Changing a helical minibinder against an archaeal glutaredoxin domain

A tryptophan on a surface loop is the most distinctive residue of this site, offering a broad aromatic face among several acidic side chains. It belongs to the target, a glutaredoxin domain-containing protein from Methanomicrobiales. The structures and binding effects described here are all model predictions, and experiments might show something different.

Target sequence: MAEVIVYSQKEHPQCEELKGVLREQGVSYREINIHNPEAVIALKEQGCTALEPPVISVRSGNRIQNVLTNDDLFWDGTLIREAVLDLAGKTSSVIT

Starting binder sequence: MSREELIELNLARLEAIVRERLPRLVEAGASRMDMRKQLRRAVKAYLRERGKEGPPLRLSSAEKRRILEVMFAFIAEQVAALN

The two are predicted to dock like this:
Amino acid sequence: MAEVIVYSQKEHPQCEELKGVLREQGVSYREINIHNPEAVIALKEQGCTALEPPVISVRSGNRIQNVLTNDDLFWDGTLIREAVLDLAGKTSSVIT
Amino acid sequence: MSREELIELNLARLEAIVRERLPRLVEAGASRMDMRKQLRRAVKAYLRERGKEGPPLRLSSAEKRRILEVMFAFIAEQVAALN
Repeated sequence: MAEVIVYSQKEHPQCEELKGVLREQGVSYREINIHNPEAVIALKEQGCTALEPPVISVRSGNRIQNVLTNDDLFWDGTLIREAVLDLAGKTSSVIT
Repeated sequence: MSREELIELNLARLEAIVRERLPRLVEAGASRMDMRKQLRRAVKAYLRERGKEGPPLRLSSAEKRRILEVMFAFIAEQVAALN
């Protein structure tokens, strides 16, 4: 069972846009403030030194399967929906 | 060169990059998710370098977004076609 974690910040439009798409797709996720020391440490241990919110990770058991940074998620300030759908396992070929 | 021809030229170049890199990622043992992520990053890097071009080769923001969307769908299709 894959666990989705969103590293976010309050009152942040890009974070709200990401969470909106996740809810639209029926993806359950946990949210942690990206500035919490635990979040900073966890992201750095995964090789993520860019702490610009949002950052999203997928974990299966004890193993992180993927991390998408703000730069992976956005182009010119707009969310790349295909990257989010891919992470959620909802590519264009997935129905229901 | 028309704008449509410019878009098609850049799409052709990006498709060639994806087709060249994908077998190397398979040989390296990358997961399908990692393949898609690395290929998406390559498309973004390519488009950023095109921002350094002068006219007439420079792509507009709308043209870049259109190319990006087409290429991300192409990447998903190419990775899904792997056995």

At the start, the binder met the target with its second and third helices. Binder residues Lys44, Leu47, Arg48, Lys64 and Leu68 surrounded the tryptophan, Trp75. Binder Arg36 and Arg40 formed salt bridges with target Asp86, as Arg41 did with Asp72, while Met33 and Lys37 lay near target Asn66. Each step mutated the current lead, the best design up to that point, and was compared with it.

Let's talk about the first step, glutamine in place of Lys64 together with isoleucine in place of Leu68, both on the binder's third helix. The pair was predicted to help binding. Lys64 had rested against target Trp75, and glutamine kept that contact while adding a hydrogen bond to it. Leu68 had touched target Trp75 and Ile80, whereas isoleucine touched only the tryptophan. A neutral amide may suit the edge of this hydrophobic patch, but neither mutation could be credited alone. Both were carried forward.

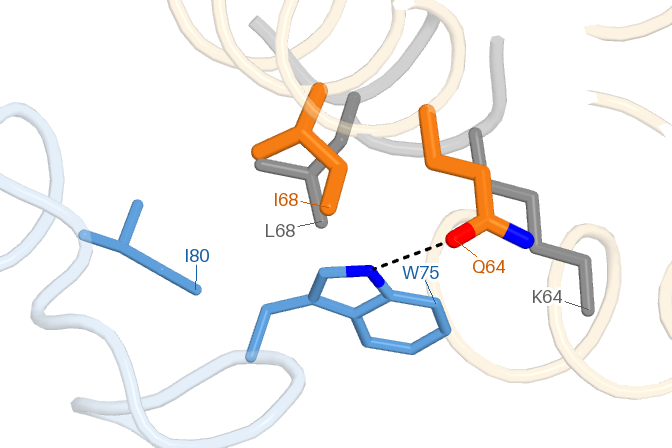
Glutamine in place of Lys64 and isoleucine in place of Leu68 near target Trp75 and Ile80, with old side chains gray, new ones orange and target residues blue. Throughout, dashed lines are the polar contacts of just the one model drawn; the text follows the consensus of the predictions, so the two can differ.

With lysine in place of Arg41, on the second helix, the binder was expected to hold the target less avidly. Both side chains formed a salt bridge with target Asp72, so the contacts did not explain the loss. Arginine's flat guanidinium group can meet a carboxylate with paired hydrogen bonds, which may have mattered. Arg41 stayed.

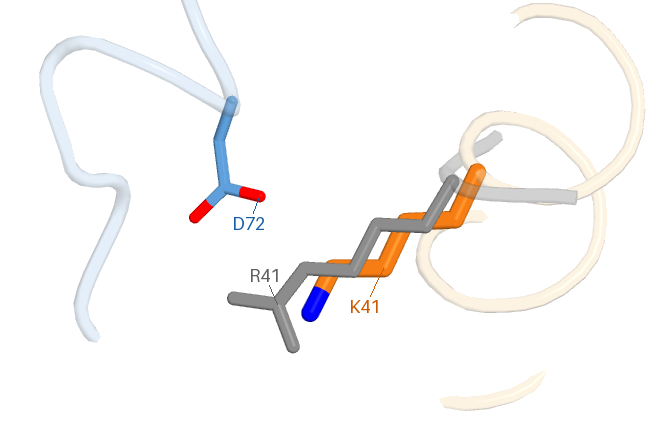
Lysine in place of Arg41, beside target Asp72.

Leucine in place of Arg65, on the third helix, was worth a look, because it left predicted binding about where it was. Arginine had touched target Thr78 and hydrogen-bonded to the backbone of Leu79. Leucine gave up that bond and lay against Thr78 and Ile80. Elsewhere, binder Ile68 reached Ile80 and binder Glu69 gained hydrogen bonds to the target backbone, while Arg36 fitted less closely against Asp86. Gains and losses seemingly cancelled, and the current lead kept Arg65.

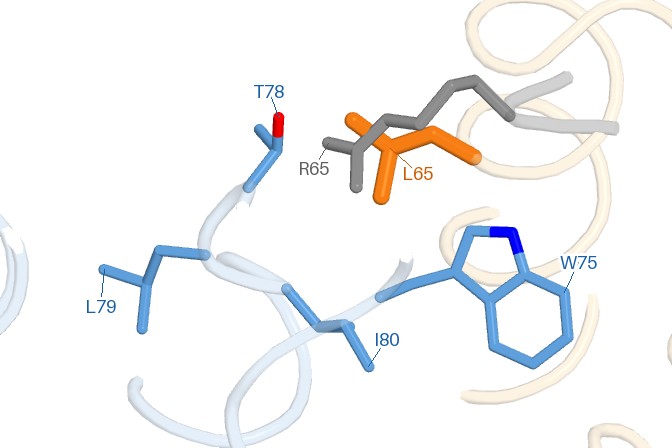
Leucine in place of Arg65, with target Trp75, Thr78, Leu79 and Ile80.

The variant with leucine in place of the binder's Phe72 probably bound better, according to the prediction. Farther along the third helix, the phenyl ring had touched target Ile80 and Glu82, and leucine retained only Glu82. A lost contact does not explain an improvement, though the smaller side chain may have let the helix settle more comfortably. This variant became the current lead.

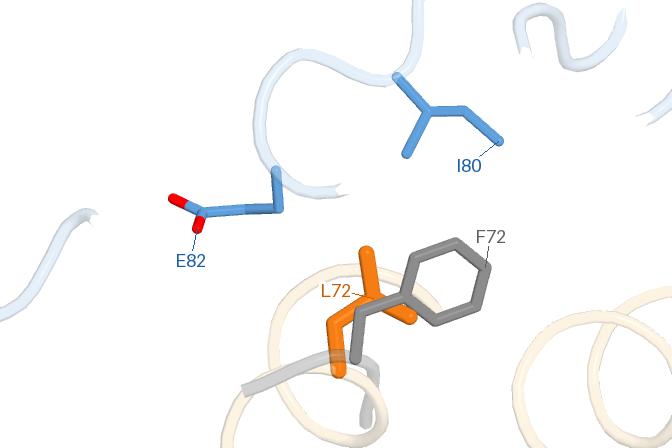
Leucine in place of Phe72, near target Ile80 and Glu82.

The next step put histidine in place of Asp34 and asparagine in place of Arg36, both on the second helix. Predicted binding suffered badly. Asp34 had only grazed target Asn66, but Arg36 had lain against Asp86 and formed a salt bridge with it. The variant could not be placed reliably on the target, so its contacts were unknown. Losing the long, positive arginine was the likelier cause, although histidine could have contributed. Both mutations were dropped.

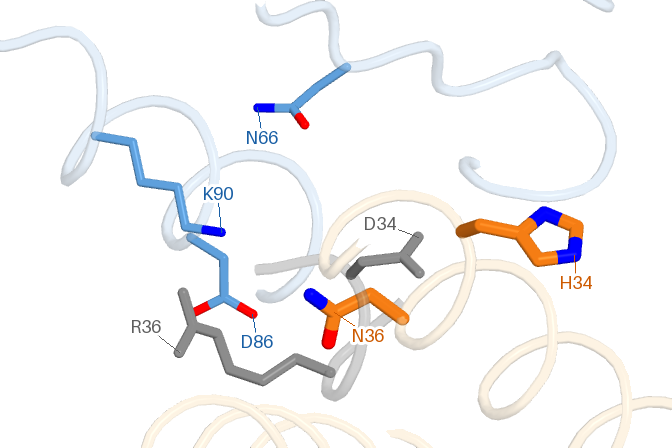
Asparagine in place of Arg36 and histidine in place of Asp34, with target Asn66, Asp86 and Lys90.

With lysine in place of Leu47, also on the second helix, the binder was predicted to bind far less avidly. Leucine had sat against target Trp75, whereas lysine hardly reached it or the neighboring Asp76. The binder shifted, bringing its Val43 against the tryptophan and giving Lys44 a salt bridge with target Asp71. Meanwhile Lys44 left Ile80, Arg48 left Trp75 and Gln64 lost its hydrogen bond. A charged tip was apparently a poor substitute for a hydrophobic surface beside the ring, and Leu47 stayed.

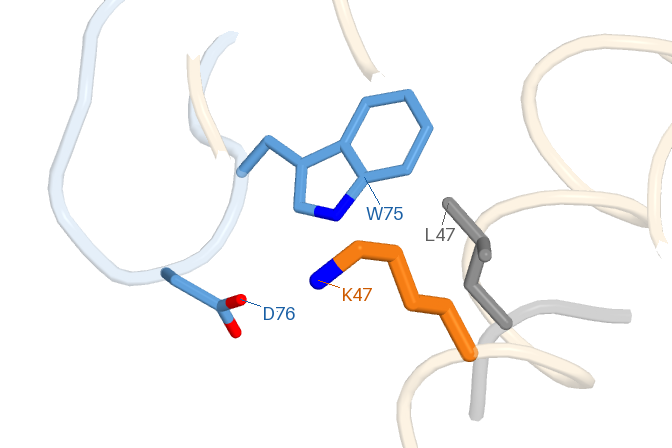
Lysine in place of Leu47, near target Trp75 and Asp76.

Proline in place of Gly54, in the loop between the binder's second and third helices, deserved a look because it impaired predicted binding. Neither residue made lasting contact with the target. Even so, Lys44, Arg48 and Gln64 lost the same interactions as in the previous step, while Lys44 paired with target Asp71 and binder Leu72 reached Ile80. Proline restricts the backbone far more than glycine does, so it may have altered how the helices were presented. Glycine was retained.

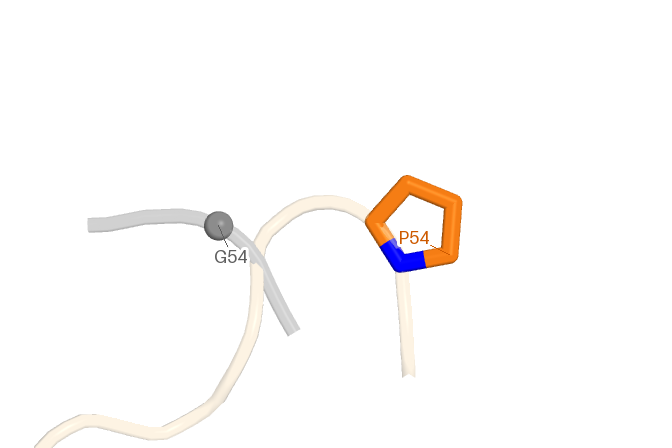
Proline in place of Gly54, with the old binder laid onto the new pose and no target residue close enough to draw.

The variant with phenylalanine in place of the binder's Ile68 probably bound worse, by the computed comparison. Isoleucine had touched target Trp75, and the larger ring reached Ile80 as well. Binder Arg65 gained contact with Trp75 and a salt bridge to Asp76, and Lys44 again paired with Asp71. However, Lys44 left Ile80, Arg48 left Trp75 and the Gln64 hydrogen bond disappeared. The ring may have crowded its neighbors around the tryptophan, so the extra reach came at a cost. Ile68 stayed.

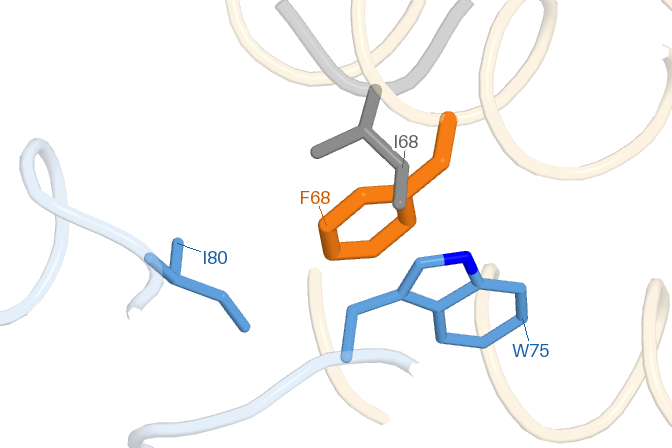
Phenylalanine in place of Ile68, beside target Trp75 and Ile80.

Now consider phenylalanine in place of Met33, near the start of the second helix. It helped binding in the prediction. Methionine had touched target Asn66, Asp86 and Leu87, and phenylalanine kept these while adding the target's Leu68. Binder Leu72 also reached Ile80, although Lys37 lost its hydrogen bond to Asn66 and Gln64 lost its bond to Trp75. A broad, rigid ring plausibly covered the target's leucines better than a slender methionine. Phe33 joined the current lead.

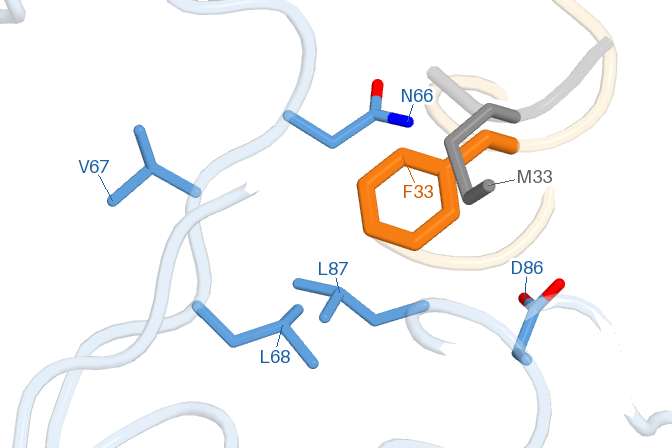
Phenylalanine in place of Met33, with target Asn66, Val67, Leu68, Asp86 and Leu87.

With alanine in place of Leu14, tyrosine in place of Lys44 and arginine in place of Ala76, the binder was expected to bind more avidly. Position 14, on the first helix, had no regular target contact before or after. On the second helix, Lys44 had hydrogen-bonded to the backbone of target Asp71 and Phe74 and touched Trp75 and Ile80, while tyrosine lay against Trp75 alone. On the third helix, Arg76 made a salt bridge with target Glu82, where alanine had made no lasting contact.

Gln64 also recovered its hydrogen bond, while Arg48 lost a salt bridge with target Asp71 and Leu72 left Ile80. Aromatic contact and the new charge pair were both plausible benefits, but this step could not separate them. All three mutations were carried forward.

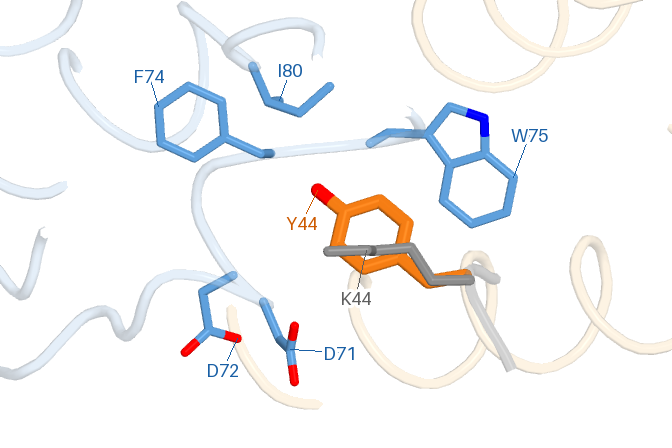
Tyrosine in place of Lys44, with target Asp71, Asp72, Phe74, Trp75 and Ile80.

Glutamate in place of Tyr44 was worth examining, because it greatly impaired predicted binding. It still touched target Trp75, but the binder shifted. Binder Lys37 exchanged close contact with target Leu68 and Asp72 for a salt bridge to Asp72, Arg40 moved onto that same aspartate, and Phe33 left Asp86. Since both lysine and tyrosine had been accommodated here, the likely trouble was negative charge near the target's Asp71 and Asp72. Tyr44 stayed.

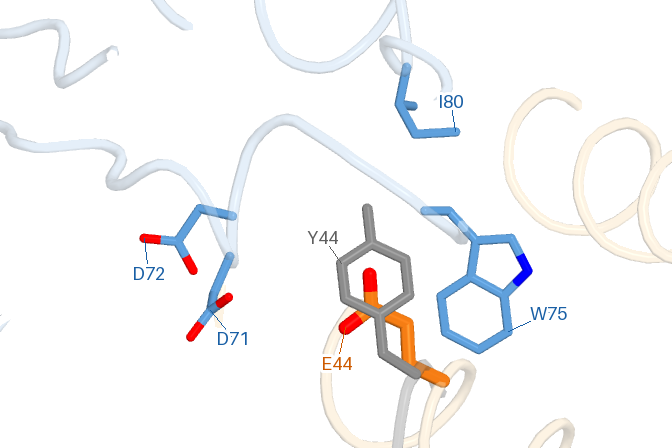
Glutamate in place of Tyr44, with target Asp71, Asp72, Trp75 and Ile80.

The variant with histidine in place of Arg48, on the second helix, probably bound about equally, as modelled. Arginine had leaned against target Trp75, and histidine scarcely brushed it. With its salt bridge to Asp71 already gone, Arg48 apparently contributed little to the current lead, which was left unchanged.

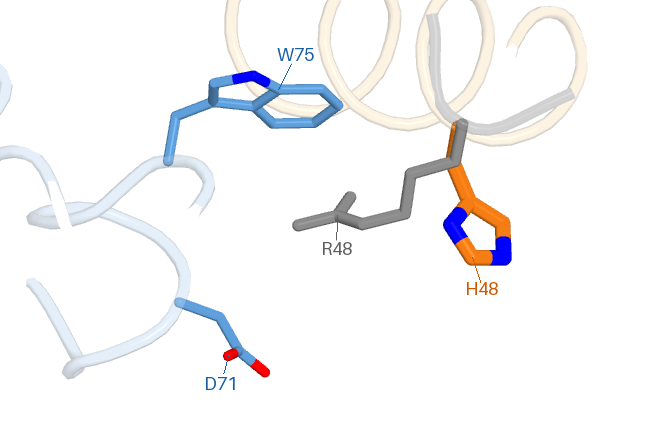
Histidine in place of Arg48, near target Asp71 and Trp75.

Next came alanine in place of Arg40, methionine in place of Arg41 and isoleucine in place of Arg76. Together they severely hurt predicted binding. Arg40 had touched target Ala83 and paired with Asp86, and alanine held on to neither. Met41 lay against target Asp72 without a charge to offer, and Ile76 touched Thr91 instead of pairing with Glu82. Binder Lys37 gained a salt bridge with Asp72 and Tyr44 reached Ile80, but Phe33 left Asp86. Stripping positive charge from opposite an acidic surface was the likely problem, though the blame could not be divided. The arginines stayed.

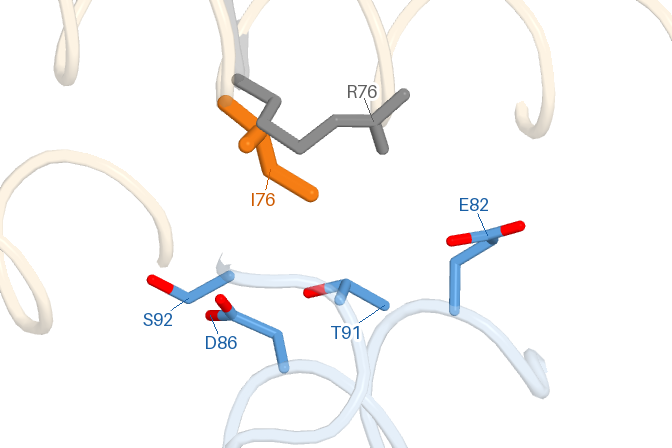
Isoleucine in place of Arg76, with target Glu82, Asp86, Thr91 and Ser92.

With glutamate in place of the binder's Arg76, the computed binding was far weaker. The salt bridge with target Glu82 vanished, and the new side chain touched Thr91 instead. This lone mutation supported a role for charge at this position, although it could not distinguish lost attraction from added repulsion. Arg76 was retained.

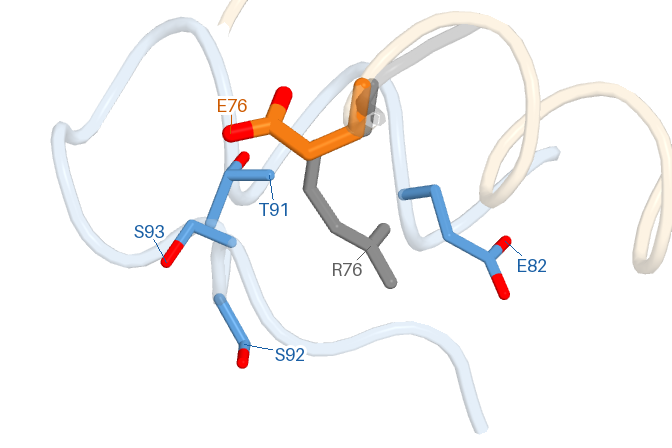
Glutamate in place of Arg76, with target Glu82, Thr91, Ser92 and Ser93.

Isoleucine in place of Arg48 merited a look, because it hardly moved predicted binding. Like arginine, it rested against target Trp75. Arginine, histidine and isoleucine differ widely in shape and charge, so their similar outcomes suggested a tolerant position. The current lead kept Arg48.

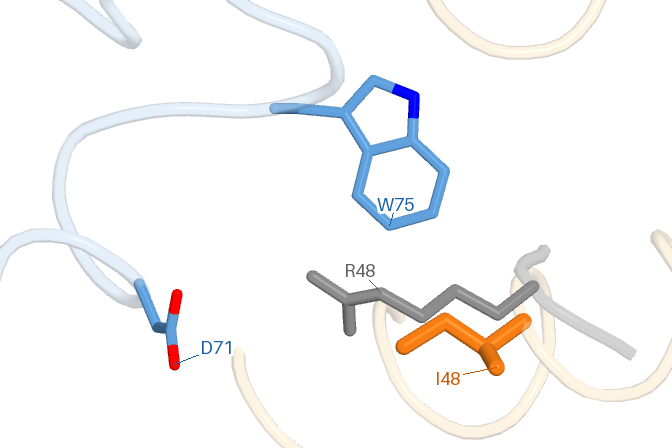
Isoleucine in place of Arg48, near target Asp71 and Trp75.

The variant with arginine in place of Phe33 probably bound far worse, going by the prediction. The ring had covered target Asn66, Leu68, Asp86 and Leu87, whereas arginine touched only Asn66 and made no salt bridge with Asp86. Binder Tyr44 gained contact with Asp72 as Lys37 lost it, and Arg65 touched Thr78. Taken with the methionine result, this suggested that the spot favored hydrophobic coverage, despite the acid nearby. Phe33 stayed.

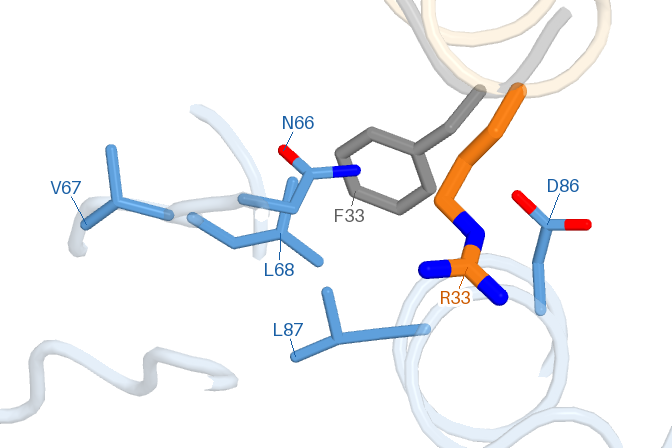
Arginine in place of Phe33, with target Asn66, Val67, Leu68, Asp86 and Leu87.

The best design overall therefore came from the tenth step and carried Ala14, Phe33, Tyr44, Gln64, Ile68, Leu72 and Arg76. It was predicted to bind far better than the starting binder, with a confidently modelled interface.

Final binder sequence: MSREELIELNLARAEAIVRERLPRLVEAGASRFDMRKQLRRAVYAYLRERGKEGPPLRLSSAEQRRIIEVMLAFIREQVAALN

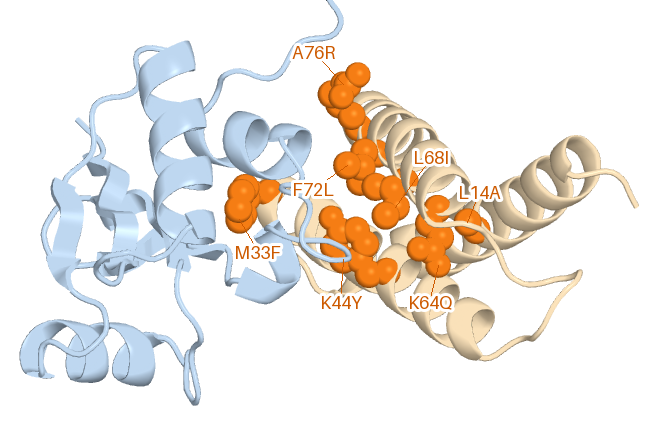
The whole final complex, with the target pale blue, the binder pale orange and the side chains that differ from the start as orange spheres.

The predictions favored a binder that surrounded target Trp75 with uncharged side chains: leucine at 47, tyrosine at 44, isoleucine at 68 and glutamine at 64, though the last three were introduced only in combinations. They also favored an aromatic ring at binder position 33, over target Leu68 and Leu87, and leucine rather than phenylalanine at 72. Along the target's acidic residues they favored arginines, at 36 and 40 for Asp86, at 41 for Asp72 and at 76 for Glu82, with the direct evidence strongest for 41 and 76. Binder positions 48 and 65 tolerated the alternatives tried. The changes to avoid, by these predictions, were positive charge at 33 or 47, negative charge at 44 or 76, a bulky ring at 68, proline at 54 and removal of the arginines that met the target's carboxylates.